# Design review: an antibody Fv against a bacterial BolA family transcriptional regulator

Target, the BolA family regulator: MYREPRGSVTRAGVNPEEMQKRIETAIPGASARVEGADRHFSAVVVAPAFEGRTRVEQHQMIYALFREEMASEEVHALALRTCTPAEREKETQNVAGHP

Starting Fv, numbered sequentially along each chain: VH: QVQLQQSGPGLVKPSGTLSLTCAVSGASITSGYLWSWVRQSPGRGLEWIGGILDARDTYYSPSLKSRVTMSVDQPKNQFSLHLTSVTAADTAVYYCARITQGTAYWGQGTLVTVSS VL: DIQLTQSPSSLSVSVGDRVTITCRASQAINDNLAWYQQKPGKAPKLLLYAADKLKSGVPSRFSGSGSGTDFTLTISSLQPEDFATYYCQHDGSRYFFGGGTKVEIK

Structure prediction before any mutation:
Amino acid sequence: MYREPRGSVTRAGVNPEEMQKRIETAIPGASARVEGADRHFSAVVVAPAFEGRTRVEQHQMIYALFREEMASEEVHALALRTCTPAEREKETQNVAGHP
Amino acid sequence: QVQLQQSGPGLVKPSGTLSLTCAVSGASITSGYLWSWVRQSPGRGLEWIGGILDARDTYYSPSLKSRVTMSVDQPKNQFSLHLTSVTAADTAVYYCARITQGTAYWGQGTLVTVSS
Amino acid sequence: DIQLTQSPSSLSVSVGDRVTITCRASQAINDNLAWYQQKPGKAPKLLLYAADKLKSGVPSRFSGSGSGTDFTLTISSLQPEDFATYYCQHDGSRYFFGGGTKVEIK
Repeated sequence: MYREPRGSVTRAGVNPEEMQKRIETAIPGASARVEGADRHFSAVVVAPAFEGRTRVEQHQMIYALFREEMASEEVHALALRTCTPAEREKETQNVAGHP
Repeated sequence: QVQLQQSGPGLVKPSGTLSLTCAVSGASITSGYLWSWVRQSPGRGLEWIGGILDARDTYYSPSLKSRVTMSVDQPKNQFSLHLTSVTAADTAVYYCARITQGTAYWGQGTLVTVSS
Repeated sequence: DIQLTQSPSSLSVSVGDRVTITCRASQAINDNLAWYQQKPGKAPKLLLYAADKLKSGVPSRFSGSGSGTDFTLTISSLQPEDFATYYCQHDGSRYFFGGGTKVEIK
């Protein structure tokens, strides 16, 4: 049974599925995996749009999508891991070859 | 609640090294945020010194990068500033901060005086 | 390297005045601009983010506008507690601050 909490309004788009959709819609070619609850989230995002950008720039592209929720504390924590498809491919190759 | 608590000496001799530490509670310093140092001197206002992302990636202001390093102590959830070859021009209030779009958390500030 | 130029550097104003502070970026920064208020002896306080978005708890007399290179902070009717120094800040990649604008009560 779902009830709206008083003084702690949960918006549409502050759950992992809606956050994933927002990232993948806003960042071309992005693939995102979001986990979390209770205003604490983490996301792994792979996107070709990250090519040529510093890690800080990649993170700011994602944080920009949640500026209102971060300002209101509906997203209290959003831990990020970002990589390019090439970096993701190297990780997959390294894991497969590891003992 | 994210809180930043600063520590370190408030007096440094010219040509010495300024060292400050920021202890973080309520968030992990490896959580994808840029953890920064900012200083404020009389007449110059706020100056971003640099920051560290995920206990690994460092970003320094171009004007200070030859003299600044930052480090982390992950078990203690702390990050530190080291500024070498200081002069009177480095006298300032130093803040640690977590600044992102839409939020900012600041340490209490530390006045560091560079004096012989 | 992005430079932020604030003007004016100081203002002497009366309670009730409309105050306008400008911030110009040396290159386009989209809407990646924040405004801070700082009172003596205290850490800066975030007022606005994303150029025109008000932080929760900030009075509605504060507003922002602009995108690209030219940005404005407006206080529609100055109150005594608004005596402070105001800074713009670029928050898109590396965090650079403007030189500040000191607002003094006349």

Every structure and outcome here reflects a computational prediction of the interface, not a laboratory measurement.

## Trial 1

Heavy-chain D57→E + G102→A raised predicted affinity over the starting design and became the current lead. In CDR-H2, D57 had only grazed target R55, whereas the longer E57 lay against it and formed a salt bridge. In CDR-H3, the methyl group of A102 rested on target R67 and A71, which glycine had scarcely reached. Heavy-chain Q101 also gained contact with target Q60. Either mutation could have supplied the benefit.

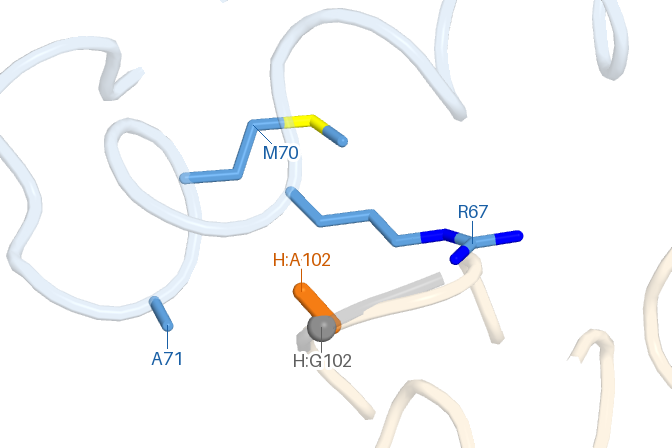
Heavy-chain G102→A, with the old residue in gray, the new in orange, and target R67, M70 and A71 in blue. Dashes in these pictures mark polar contacts in a single prediction; the text goes by what most predictions agree on, which may be fewer bonds.

## Trial 2

For predicted binding, light-chain Y49→Q was strongly detrimental. This framework tyrosine had lain against target R67 and A71, and without it the Fv could not be placed reliably. Glutamine probably could not replace the broad aromatic face that supported the arginine.

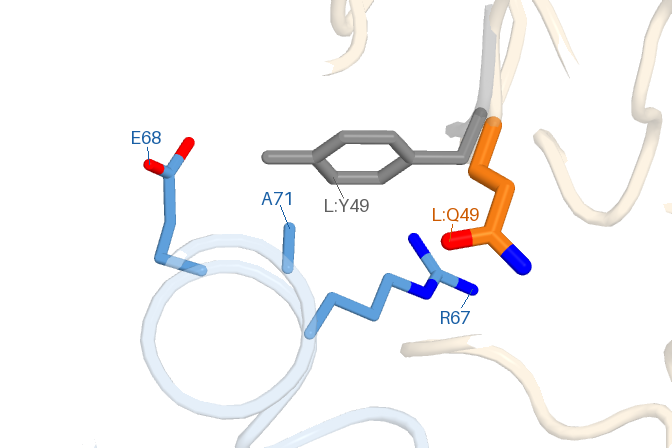
Light-chain Y49→Q, overlaid on the earlier pose, with target R67, E68 and A71.

## Trial 3

Heavy-chain Q101→S + Y105→H yielded a binder expected to grip the target less firmly than the current lead. In CDR-H3, Q101 had contacted target Q60, A64 and R67 and hydrogen-bonded to the A64 backbone, while Y105 had bonded to target E73. The shorter replacements may have fallen out of reach, but the modelled complex was too uncertain to tell.

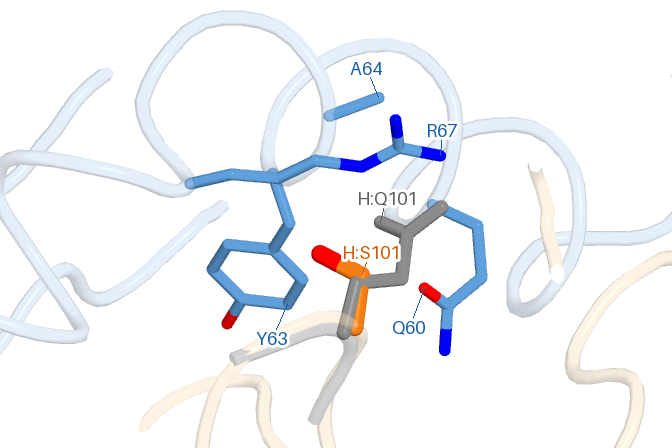
Heavy-chain Q101→S beside target Q60, Y63, A64 and R67.

## Trial 4

In the heavy-chain L53→R + Q101→L variant, predicted recognition was far poorer. No dependable pose emerged. L53 in CDR-H2 had nestled against target R55, V56 and H59, so arginine there plausibly brought repulsion from R55. Leucine at 101 could not make glutamine's hydrogen bond to target A64. The two effects were not separated.

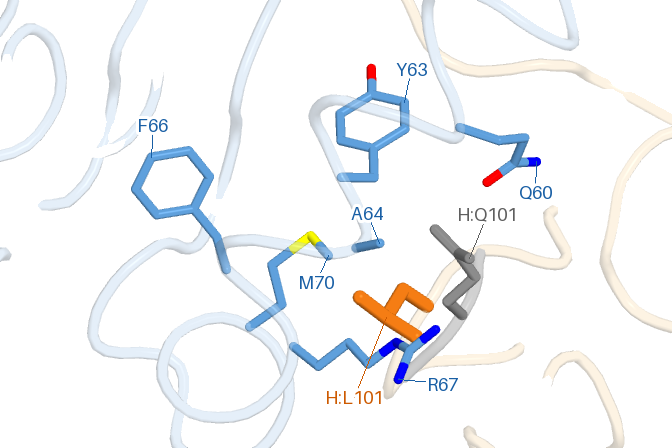
Heavy-chain Q101→L, overlaid on the earlier pose, near target Q60, Y63, A64 and R67.

## Trial 5

The modelled interaction of the heavy-chain Y59→S variant gained greatly in strength, making it the current lead. Y59 in CDR-H2 had covered target T54 and V56 and hydrogen-bonded to the backbone of R55 and V56. Serine merely brushed V56.

CDR-H1 also changed partners. Heavy-chain S31 moved its backbone pairing from target L80 to L78, and heavy-chain G32 lost its bonds to target H59 and Y63. Heavy-chain Y33 gained hydrogen bonds to target Y63 and the H76 backbone. Removing a bulky ring may have let the Fv settle better overall, despite the local losses.

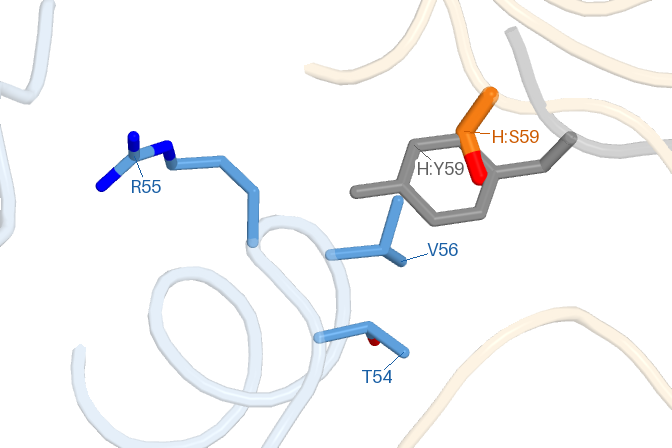
Heavy-chain Y59→S beside target T54, R55 and V56.

## Trial 6

With heavy-chain L34→I in place, the Fv was predicted to bind far more loosely. This CDR-H1 position kept contact with target V56 and added H59, while heavy-chain W48 reached target V56 and light-chain Y95 engaged target Q60. However, heavy-chain Y33 lost its bond to target Y63 and its hold on H76. Isoleucine branches close to the backbone and may have unsettled its neighbor in this setting.

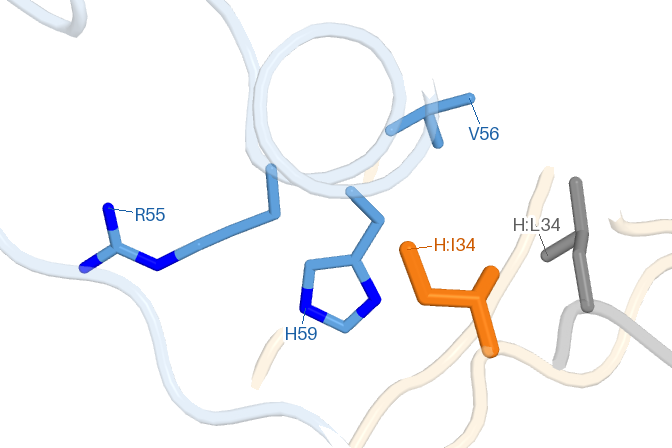
Heavy-chain L34→I beside target R55, V56 and H59.

## Trial 7

Heavy-chain I99→L + light-chain D91→L left predicted affinity about unchanged, and the current lead stayed. Neither residue at heavy-chain 99 touched the target consistently. In CDR-L3, L91 settled against target Q60, which aspartate had only skimmed. Light-chain K53 gained contact with target E68, but light-chain N32, Y49 and A50 lost contacts with target R67. Gains and losses may have cancelled.

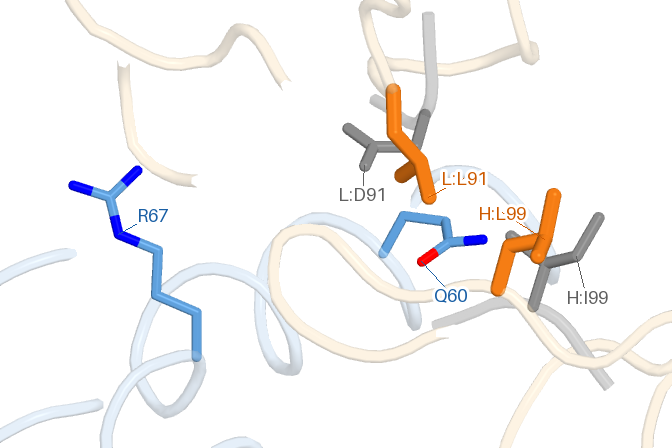
Light-chain D91→L + heavy-chain I99→L with target Q60 and R67.

## Trial 8

For predicted binding, heavy-chain L34→I + light-chain D91→L was beneficial, and the pair entered the current lead. I34 kept target V56, and both new side chains lay against target Q60. Heavy-chain W48 and T103 reached target V56 and A71 respectively, and the light-chain S93 backbone bonded to target T54. Some contacts with target R67, M70 and A77 were lost.

Unlike in trial 6, heavy-chain Y33 kept its bonds to target Y63 and H76. Adding L91 had turned a damaging mutation into part of an improvement, perhaps because the two nonpolar side chains fitted together around Q60.

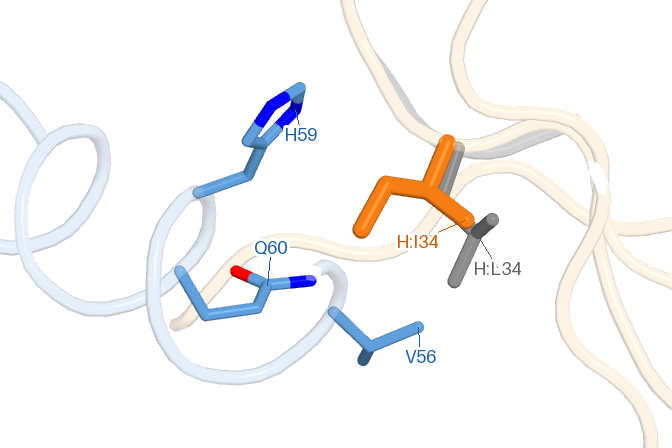
Heavy-chain L34→I beside target V56, H59 and Q60.

## Trial 9

Light-chain S93→Y yielded a binder predicted to hold the target far less firmly. S93 in CDR-L3 had sat against target T54 and bonded to it through the backbone. The variant had no trustworthy pose, but a large ring probably did not suit such a close approach.

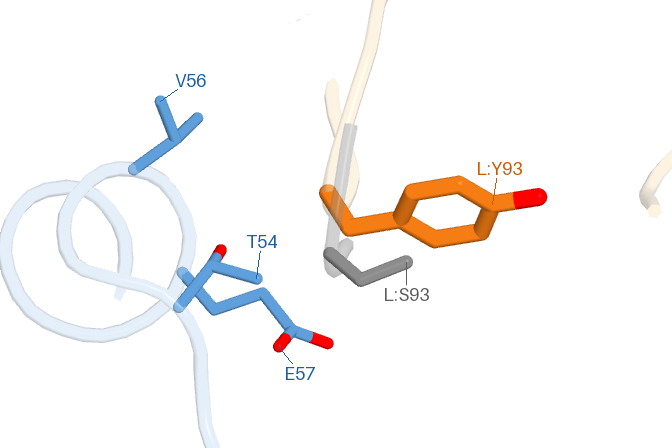
Light-chain S93→Y beside target T54, V56 and E57.

## Trial 10

In the heavy-chain A102→P + light-chain K53→R variant, computed recognition was much poorer. P102 met target M70, whereas alanine had met R67. In CDR-L2, K53 had been near the like charge of target R67, and its replacement only grazed target E68. Heavy-chain I34, W48 and Q101 lost contact with target Q60, V56 and A64 respectively. Proline's rigid backbone may have distorted CDR-H3, though it was not tested alone.

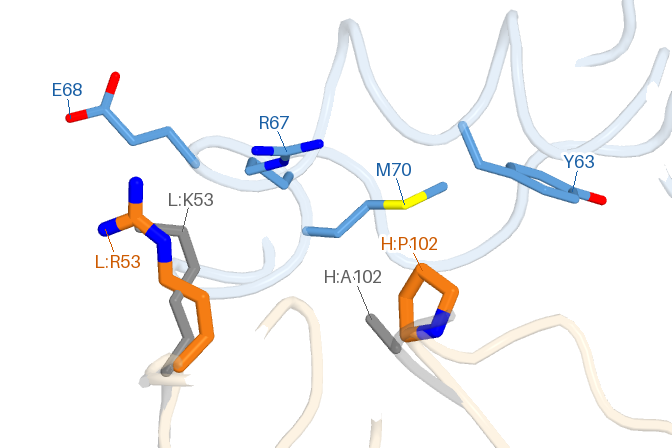
Heavy-chain A102→P + light-chain K53→R, with the old binder overlaid on the new pose, near target Y63, R67, E68 and M70.

## Trial 11

The predicted interaction of the heavy-chain A102→M + Y105→R variant lost much of the current lead's strength. A102 had fitted against target R67, while Y105 by then hardly reached target E73. Methionine may have been too large for that space, outweighing any attraction between the new arginine and E73, but no reliable structure was available to check this.

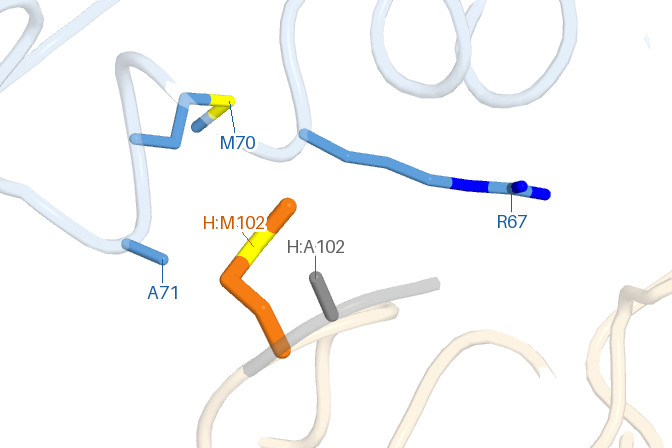
Heavy-chain A102→M beside target R67, M70 and A71.

## Trial 12

Once light-chain G92→Y + S93→N was introduced, the Fv was expected to bind much more loosely. Y92, like the glycine before it, made only glancing contacts. N93 lay against target E57, giving up serine's hold on target T54. Heavy-chain I34, W48 and T103 lost contacts gained in trial 8, although others formed at target Y63, M70 and A77. Extra bulk in CDR-L3 may have shifted the Fv.

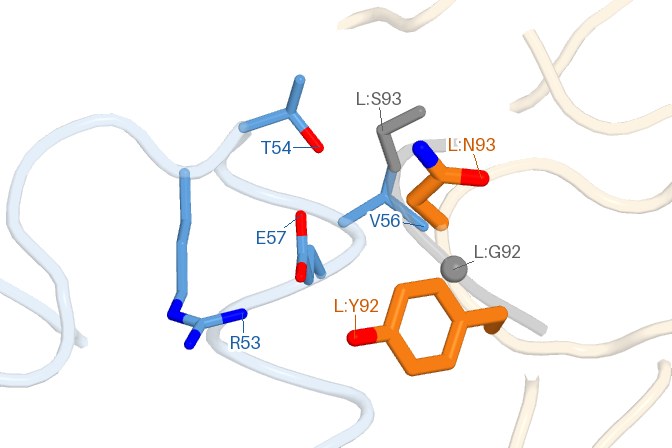
Light-chain G92→Y + S93→N beside target R53, T54, V56 and E57.

## Trial 13

Heavy-chain E57→D + light-chain S93→G sharply lowered predicted affinity. D57 preserved the salt bridge to target R55, but G93 lost the hold on target T54. Heavy-chain W48 and L53 slipped off target V56, and heavy-chain I34 off target Q60, while CDR-H3 gained contacts. This suggested that the flexible glycine was the costlier change, without isolating it.

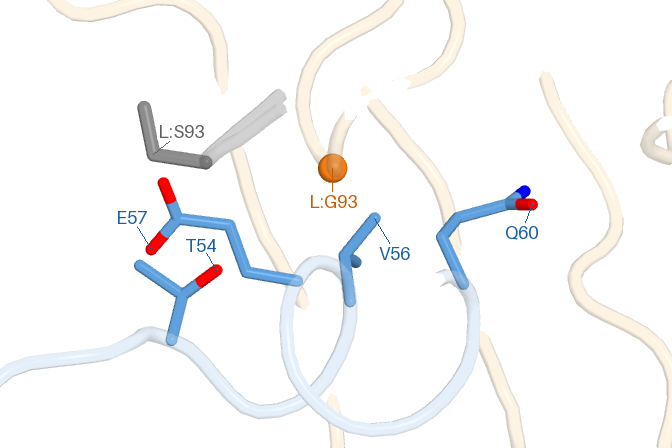
Light-chain S93→G beside target T54, V56, E57 and Q60.

## Trial 14

For modelled binding, heavy-chain Q101→I + light-chain S93→N was highly detrimental. This time N93 kept the contacts with target T54. I101 lay along target Y63, A64 and R67 but lacked glutamine's hydrogen bond to R67. Heavy-chain S31 and Y33 also lost their backbone bonds to target L78 and Y63 respectively, although Y33 gained a bond to L78. Nonpolar contact at 101 may have been a poor substitute for hydrogen bonding, but N93 could have contributed.

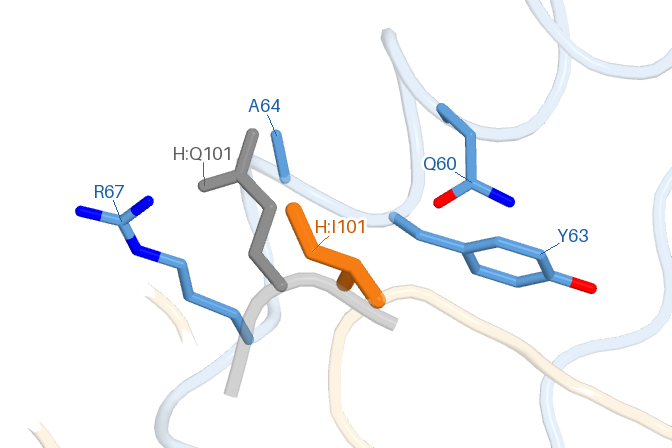
Heavy-chain Q101→I beside target Q60, Y63, A64 and R67.

## Trial 15

Heavy-chain Y33→W + E57→W yielded a binder with a far weaker predicted grip. Its position on the target was uncertain. Y33 had lain against target Y63, M70 and H76 and bonded to the H76 backbone, while E57 had paired with target R55. The tryptophans removed a hydroxyl and a negative charge and added bulk, any of which might explain the loss.

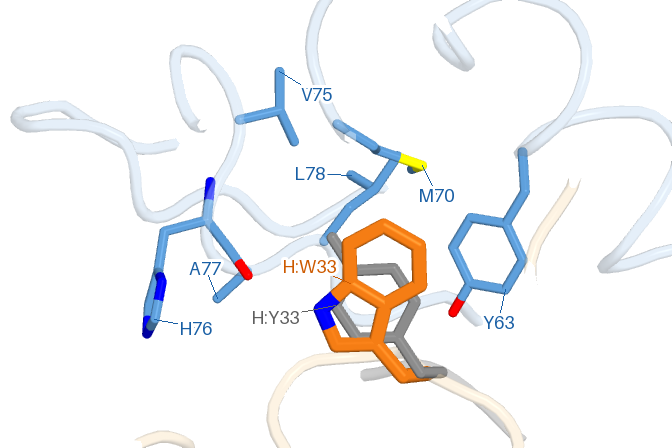
Heavy-chain Y33→W, overlaid on the earlier pose, near target Y63, M70, H76 and L78.

## Final design

The best design came from trial 8 and carried heavy-chain L34→I + D57→E + Y59→S + G102→A with light-chain D91→L. It was predicted to bind far better than the starting Fv, through a confidently modelled interface.

Final Fv: VH: QVQLQQSGPGLVKPSGTLSLTCAVSGASITSGYIWSWVRQSPGRGLEWIGGILDARETSYSPSLKSRVTMSVDQPKNQFSLHLTSVTAADTAVYYCARITQATAYWGQGTLVTVSS VL: DIQLTQSPSSLSVSVGDRVTITCRASQAINDNLAWYQQKPGKAPKLLLYAADKLKSGVPSRFSGSGSGTDFTLTISSLQPEDFATYYCQHLGSRYFFGGGTKVEIK

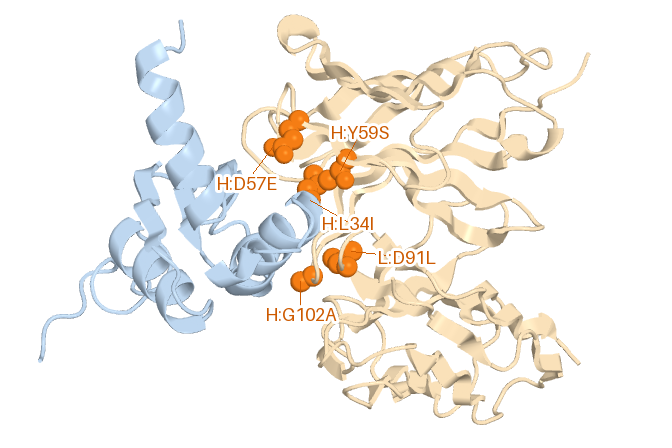
The final complex, with the target in pale blue, the Fv in pale orange and the side chains changed from the start as orange spheres.

## What this target wants from a binder

Around target V56, H59 and Q60, the predictions favored nonpolar side chains: heavy-chain I34, W48 and L53, and light-chain L91. I34 was favored only alongside L91. At the edges of this patch, the favored design offered an acid at heavy-chain 57 for target R55, a hydrogen bond from light-chain Y95 to target Q60, and serine at light-chain 93 against target T54. At heavy-chain 59, a small serine was much preferred to tyrosine.

Toward target Y63, M70, H76 and L78, the predictions favored keeping the ring and hydrogen bonds of heavy-chain Y33 and the backbone pairing of heavy-chain S31. Target R67 appeared best served by aromatic light-chain Y49, a long polar glutamine at heavy-chain 101 and a compact alanine at heavy-chain 102.

The clearest changes to avoid, as predicted singly, were light-chain Y49→Q, light-chain S93→Y and unaccompanied heavy-chain L34→I. Paired mutations argued less directly against added bulk at heavy-chain 33 or light-chain 92, arginine at heavy-chain 53, short or nonpolar residues at heavy-chain 101, and proline or methionine at heavy-chain 102.